# Editing a minibinder against a DUF6438 domain-containing protein

The target was a DUF6438 domain-containing protein from Gemmataceae.

Target sequence: VRQPEACEGRMPDLWEELYRGAPFPQGHEHPAWRTMDEYQDISHGITQVGIARSACFGECPVYDAVIHASGVVQYSGRMYVPRVGDHRGRVALYGFQRLAQFICGTRFWDLAPHYDFRDAVVSDAPRSCVLVATADRRKLVSNYADAGPPELWAIAELIDLLLQGVEWEQKQAEPGAAPDTAR

Starting binder sequence: MFEKAKKILEEKGEEDPREAFKEAYAVGKDEYQEFRRNNPDASSEEVEEVKREFIDILTDFLMRNFAR

Structure prediction before any mutation:
């Protein structure tokens, strides 16, 4: 019988490796907001939400993305995804607001750093890693084979929903070009 | 809008909320794509309203089932 459990963080921290040297937006990524109160209302204090998904035995999508409270999205698609390579885009702030609201309604900050199945060896299953950051803290939660609590799964799915609505920037410099709509 | 996705959540959401979400998500994506095909001249405001409805339907479901 498989039972999900919290695990100590002995596993490699996939997200830290993905973010080694990665640019995290600083205040310049919020040029459209007028006040900090307006920004806080939209973000619920959350500045970034991210997802990484690893390979499995089979055709599991492999990618990572960070959605910033400014609406900026940074994305890298590796395998079994419709969009491969490094891309930047934008998500509607309303979508970020709903994601942040949902996260605040969970006990995300109380979750363990890693979840796996203790009583059985589960091999070749995908791992996901969710990042949530505020101005003064960040938390990464790794979830192997969906062993973690259901709200962790739900956060990851809502991030994926938002990624479907991203307006991706085109690679060539075309002044005034409109980005693509949801795919 | 999103009547098929909403019906899936209504019919399957209590028994198997994770599977209901996955199915509604996939079906809702198809409904959105159909909207775009049938309304290529929709204004930015119309498209944004449809996107918000999709987000709200799915987020409200997640809130009911996986948050306080």
């Amino acid at each position: 019988v498989r039972q999900p459990e919290a695990c100590e963080g002995r596993m490699p921290d996939l997200w830290e490796e993905l973010y080694r040297g990665a640019p995290f937006p600083q205040g310049h990524e919020h040029p459209a907001w007028r006040t900090m109160d307006e920004y806080q209302d939209i973000s619920h204090g959350i500045t970034q939400v991210g997802i990484a998904r690893s390979a499995c035995f089979g055709e599991c999508p492999v990618y990572d993305a960070v959605i910033h409270a400014s609406g900026v999205v940074q994305y890298s698609g590796r395998m079994y995804v419709p969009r491969v390579g490094d891309h930047r885009g934008r998500v509607a702030l309303y979508g970020f607001q709903r994601l942040a609201q949902f996260i605040c309604g969970t006990r995300f900050w109380d979750l363990a750093p890693h979840y796996d199945f203790r009583d059985a060896v589960v091999s070749d299953a995908p791992r996901s890693c969710v990042l949530v950051a505020t101005a003064d803290r960040r938390k990464l939660v790794s979830n192997y084979a969906d062993a973690g609590p259901p709200e962790l799964w739900a956060i990851a799915e809502l991030i994926d929903l938002l990624l479907q609505g991203v307006e991706w920037e085109q690679k060539q410099a075309e002044p005034g070009a409109a980005p693509d709509t949801a795919r | 809008m999103f009547e098929k996705a909403k019906k899936i959540l209504e019919e399957k959401g209590e028994e198997d909320p994770r599977e209901a979400f996955k199915e509604a998500y996939a079906v809702g994506k198809d409904e959105y794509q159909e909207f775009r095909r049938n309304n290529p001249d929709a204004s930015s405001e119309e498209v944004e309203e449809v996107k918000r409805e999709f987000i709200d339907i799915l987020t409200d479901f997640l809130m009911r089932n996986f948050a306080r």

All structures and binding outcomes described here were predicted by computation, not measured.

## Candidate 1: F21L/Y32V

Both edits shrank aromatic residues in the binder's second helix. Phe21 lay against the target's Trp153 and Glu157, while Tyr32 made no lasting contact. The predicted verdict was strongly detrimental, and the starting design was kept.

The binder shifted, and its Tyr25 gained a hydrogen bond to target Gln164, but Leu21 held only Glu157. Losing the ring against Trp153 was the likely cost, although Y32V may have contributed.

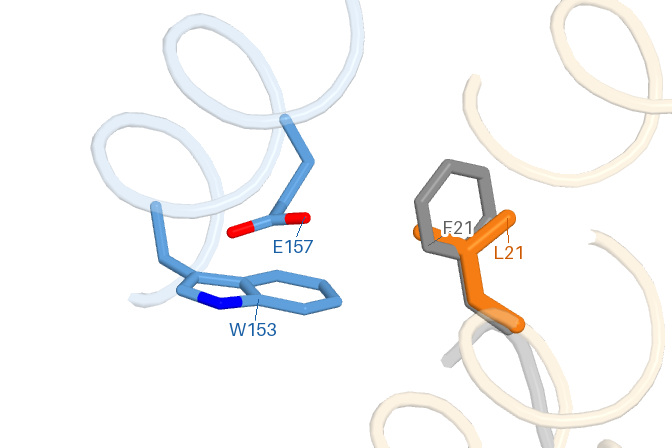
F21L beside target Trp153 and Glu157, with the old side chain in gray, the new one in orange and target residues in blue. Each close-up shows one of several predicted models, with close polar atoms joined by dashes; some don't hold up in repeat predictions, and the text doesn't count them.

## Candidate 2: K22R/R36K

Two basic residues of the binder's second helix traded identities. Lys22 rested on target Trp153, and Arg36 had no regular partner on the target. These edits left predicted binding about as it was and were not retained.

Arg22 still met Trp153 despite a shift in pose. Either long, cationic side chain could presumably lie along the indole ring.

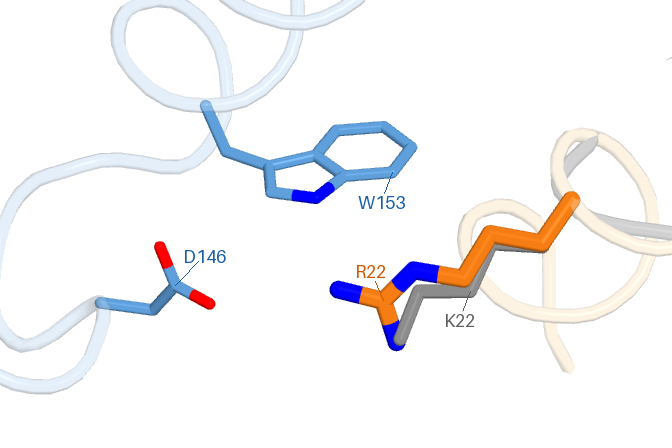
K22R near target Asp146 and Trp153.

## Candidate 3: Y25A/R36K

R36K returned alongside truncation of binder Tyr25, which touched target Leu161 and hydrogen-bonded to the backbone of Asp160. What happened to predicted binding was that it barely moved, and the starting design stayed.

The binder took a different pose, with Ala25 just grazing target Pro150. Because the interface had rearranged, the tie did not show that Tyr25 was dispensable in the original pose.

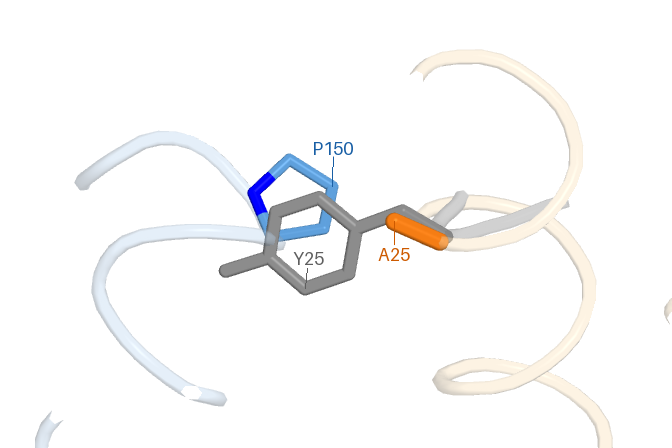
Y25A near target Pro150, with the old binder laid onto the new pose.

## Candidate 4: R52E/A67L

One edit reversed the charge of Arg52, which sat in the binder's third helix against target Tyr94. The other enlarged Ala67, in the binder's terminal loop, beside target Phe102 and Gly105. Of the starting design and this candidate, the better predicted binder was the candidate, and both edits were carried forward.

Glu52 stayed on Tyr94, while Leu67 kept both neighbors and added target Thr106. As the pose shifted, binder Met63 reached target Gln101, and binder Arg68 lost its backbone hydrogen bond to Gly105. Fuller nonpolar coverage around Phe102 plausibly helped, but its effect could not be separated from that of the charge reversal.

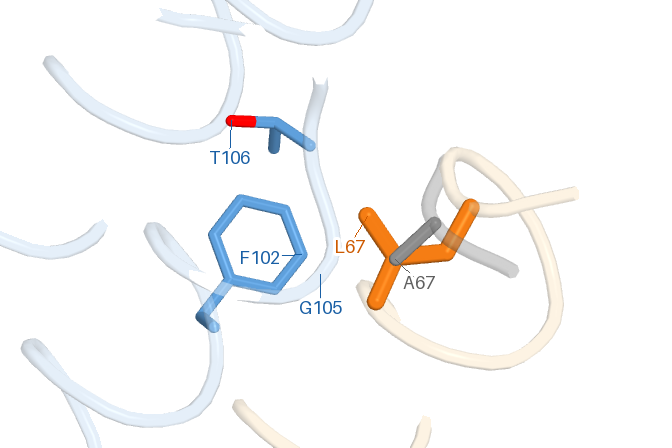
A67L beside target Phe102, Gly105 and Thr106.

## Candidate 5: F21L/F66Y

Leucine again replaced binder Phe21, and a hydroxyl was added to Phe66, a binder loop residue nestled against target Pro150, Trp153 and Ala154. The computation judged the pair highly detrimental, and it was dropped.

This time Leu21 kept target Trp153 but lost Glu157, and Tyr66 lost Ala154. As before, leucine seemed unable to span both of the phenyl ring's partners, though the hydroxyl may also have disturbed a snug nonpolar fit.

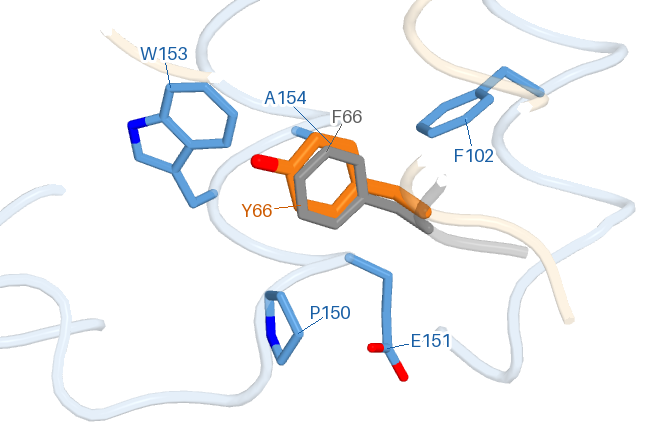
F66Y among target Phe102, Pro150, Glu151, Trp153 and Ala154.

## Candidate 6: F21K/T59I

Lysine replaced binder Phe21 next to target Trp153 and Glu157. In the binder's third helix, isoleucine replaced Thr59, which touched target Arg98 and Leu158. Together the edits greatly weakened predicted binding, and neither was kept.

Lys21 lay on Trp153 and formed a salt bridge with Glu157, Ile59 kept both partners, and binder Ile55 gained target Leu162. These contacts did not explain the loss. Possibly the ion pair could not repay the cost of partly burying a charge where a ring had been.

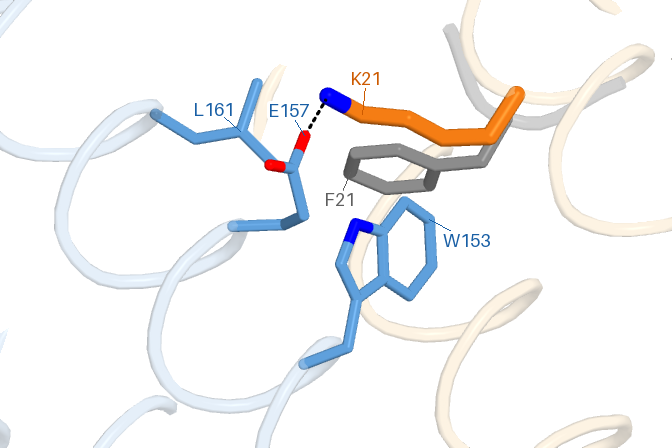
F21K beside target Trp153, Glu157 and Leu161.

## Candidate 7: K51L/E52K

In the binder's third helix, Lys51, which brushed target Glu167, became leucine, and Glu52, on target Tyr94, became lysine. Predicted binding went down, leaving the best design so far in place.

Leu51 had no persistent contact, and Lys52 still met Tyr94. With packing so little changed, charge may have mattered, through a lost attraction to Glu167 or the return of a cation to position 52.

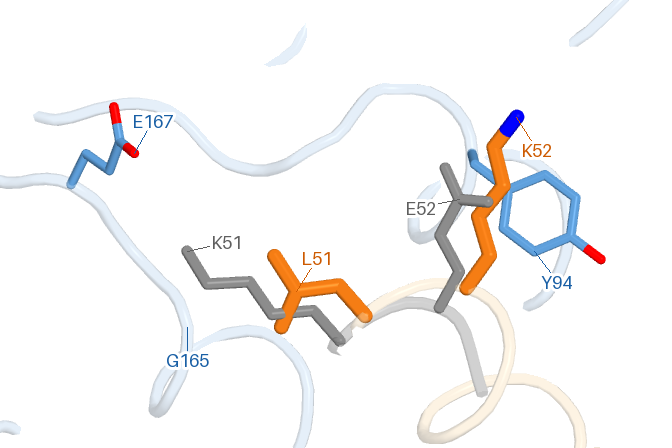
K51L/E52K with target Tyr94, Gly165 and Glu167.

## Candidate 8: R18I/L62P

Arg18, in the binder's second helix, leaned on target Trp153. Leu62, in its third, fitted among target Phe102, Ala154 and Leu158. Between the best design so far and the R18I/L62P variant, the prediction favored the former by a wide margin.

The variant could not be placed reliably on the target. Proline lacks the amide hydrogen that a helix needs and probably distorted this one, though R18I was not tested alone.

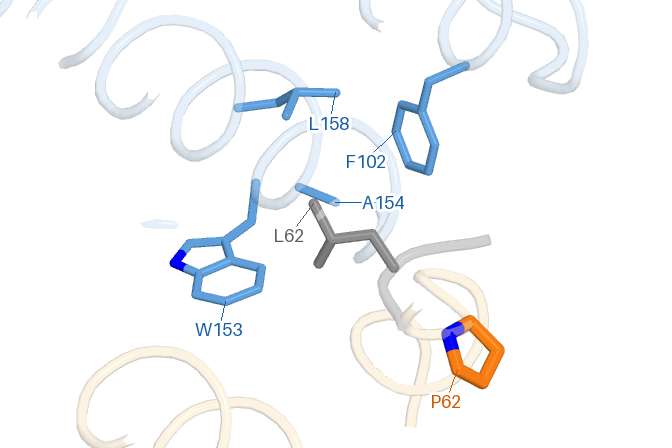
L62P laid onto the earlier design's pose, near target Phe102, Trp153, Ala154 and Leu158.

## Candidate 9: Y25T/F66Y

Threonine replaced binder Tyr25, by now resting on target Leu161 and Gln164, and tyrosine again replaced binder Phe66 beside target Pro150, Trp153 and Ala154. The modelled verdict was that the pair mattered little, and it was not adopted.

The binder settled differently, with Thr25 on target Pro150 and Glu151, and Tyr66 scarcely reaching target Gly105. Both candidates lacking Tyr25 had changed pose, suggesting that this residue helped to set the orientation.

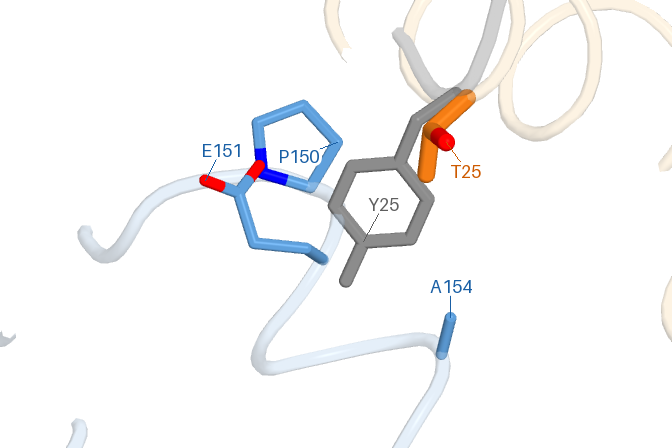
Y25T near target Pro150, Glu151 and Ala154, with the old binder laid onto the new pose.

## Candidate 10: L58A/L62Y

In the binder's third helix, Leu58, which touched target Leu161, was shortened. One turn along, Leu62 was enlarged amid target Phe102, Ala154 and Leu158. The combination sharply weakened computed binding and was discarded.

No dependable pose emerged, so any explanation was tentative. Alanine may have left Leu161 underpacked, and tyrosine may have been too bulky or polar for its site.

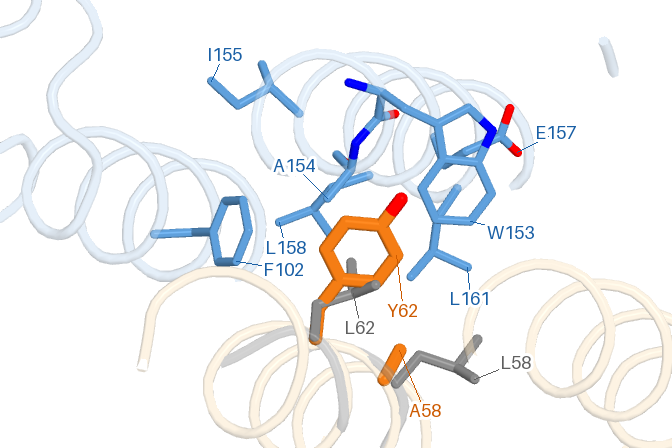
L58A/L62Y laid onto the earlier design's pose, with target residues including Phe102, Ala154, Leu158 and Leu161.

## Candidate 11: K51L/L67Y

K51L, near target Glu167, was now paired with tyrosine in place of binder Leu67, which covered target Phe102, Gly105 and Thr106. Expected binding fell steeply, and the best design so far stood.

In a different pose, Leu51 met target Leu161, while Tyr67 lay on target Cys104 and Gly105, having left Phe102. The larger ring may not have fitted the leucine's site, or the new hydrophobic residue at position 51 may have encouraged another arrangement.

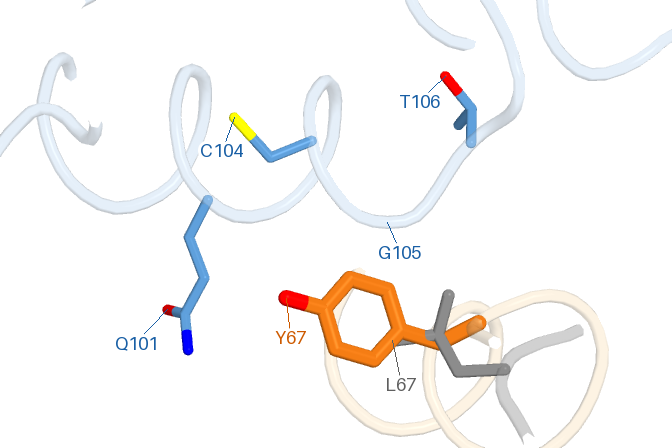
L67Y near target Gln101, Cys104, Gly105 and Thr106, with the old binder laid onto the new pose.

## Candidate 12: F21I/L67V

Smaller, beta-branched residues replaced binder Phe21, on target Trp153 and Glu157, and binder Leu67, on target Phe102, Gly105 and Thr106. Of the two designs, the stronger predicted binder remained the best design so far.

Ile21 lost Glu157, Val67 lost Gly105, and binder Met63 parted from target Gln101. Reduced reach at either edited site could have accounted for the decline.

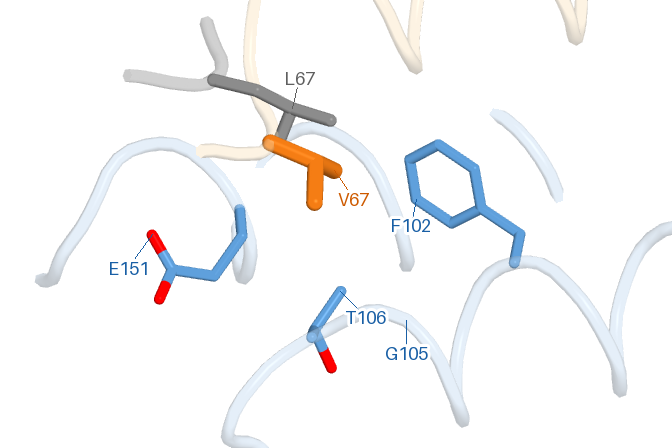
L67V beside target Phe102, Gly105, Thr106 and Glu151.

## Candidate 13: K29W/Y32L

In the binder's second helix, tryptophan replaced Lys29, which only skimmed target Gln164, and leucine replaced Tyr32, which had no stable target contact. The predicted verdict was beneficial, and both edits were carried forward.

Trp29 lay against Gln164, whereas Leu32 remained unengaged. The broad indole probably extended the interface, although leucine, a good helix former, could have helped indirectly.

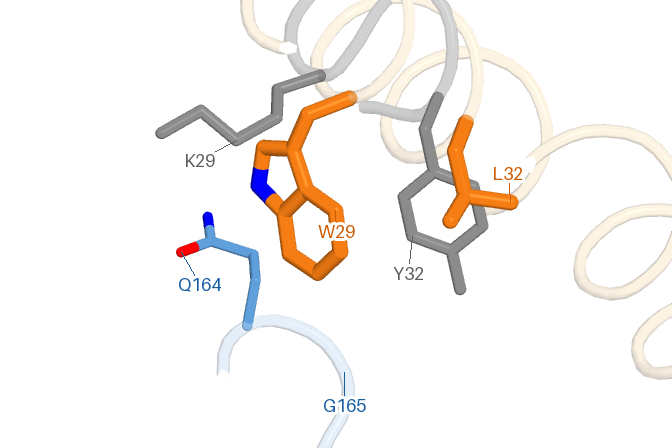
K29W/Y32L with target Gln164 and Gly165.

## Candidate 14: F21Y/L62A

Binder Phe21, against target Trp153 and Glu157, gained a hydroxyl. Binder Leu62, among target Phe102, Ala154 and Leu158, was cut back to alanine. These edits strengthened predicted binding, and both were retained.

Tyr21 kept the ring's partners and added Leu158, while Ala62 touched only Phe102. The edits may have been complementary, with the smaller residue making room for the larger. Unlike the other replacements at position 21, tyrosine preserved aromaticity, and alanine at 62 avoided both proline's backbone strain and tyrosine's bulk. Neither edit was tested alone.

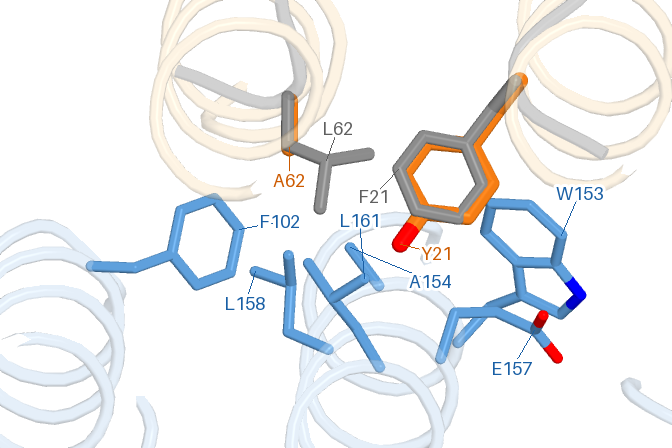
F21Y/L62A among target Phe102, Trp153, Ala154, Glu157, Leu158 and Leu161.

## Candidate 15: E52A/D56E

Binder Glu52, on target Tyr94, was truncated, and nearby Asp56 was lengthened by one methylene. Asp56 both pressed against and hydrogen-bonded to Tyr94, and it formed a salt bridge with target Arg98. With these edits modelled binding went down, and neither was kept.

Ala52 still touched Tyr94. Glu56 preserved both polar bonds but no longer packed against that ring. Binder Ile55 exchanged Arg98 for target Leu161, while binder Ala62 and Met63 gained target Leu158 and Arg98, respectively. These mixed changes gave no clear cause, but the shorter aspartate may have fitted better, or the charge at position 52 may have mattered.

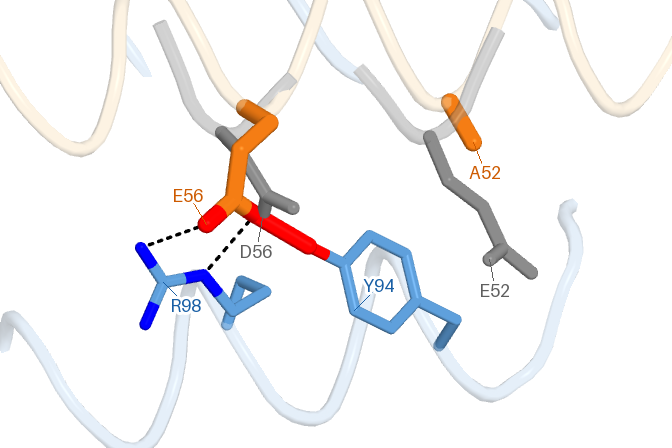
E52A/D56E beside target Tyr94 and Arg98.

## The final design

The best design overall was candidate 14, which carried F21Y/K29W/Y32L/R52E/L62A/A67L. It was predicted to bind far better than the starting design, and its interface was modelled with confidence.

Final binder sequence: MFEKAKKILEEKGEEDPREAYKEAYAVGWDELQEFRRNNPDASSEEVEEVKEEFIDILTDFAMRNFLR

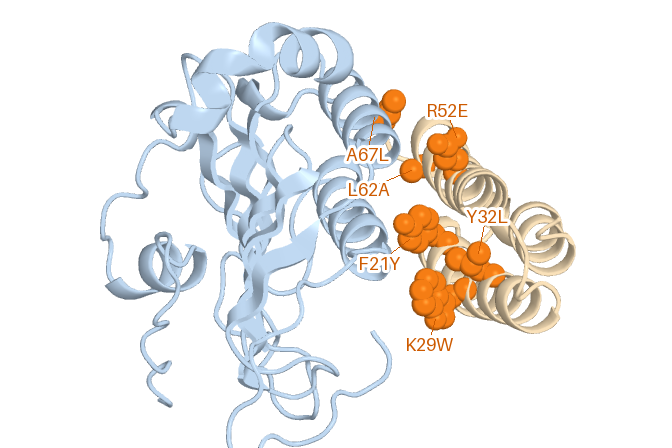
The final complex, with the target in pale blue, the binder in pale orange and side chains that differ from the start as orange spheres.

## What this target wants from a binder

The predictions favored a largely nonpolar face built from two helices and a terminal loop. On the binder's second helix, that meant an aromatic ring at position 21 against target Trp153 and Glu157, long side chains at 18 and 22 along Trp153, and Tyr25 and Trp29 around target Gln164.

On the third helix, the favored design placed Phe54 and Leu58 on target Leu161, and Ala62 and Met63 on target Phe102, with the small residue at 62 accompanying Tyr21. Binder Asp56 and Asp60 paired with target Arg98, while Asp56 and binder Glu52 engaged target Tyr94. In the loop, Phe66 covered target Pro150, Trp153 and Ala154, and leucine at 67 spanned target Phe102, Gly105 and Thr106.

The predictions disfavored candidates with aliphatic or charged residues at binder position 21, proline or tyrosine at 62, alanine at 58, leucine at 51, valine or tyrosine at 67, or the E52A/D56E pair. Because every edit was made with a partner, these preferences were firmer for combinations than for single residues.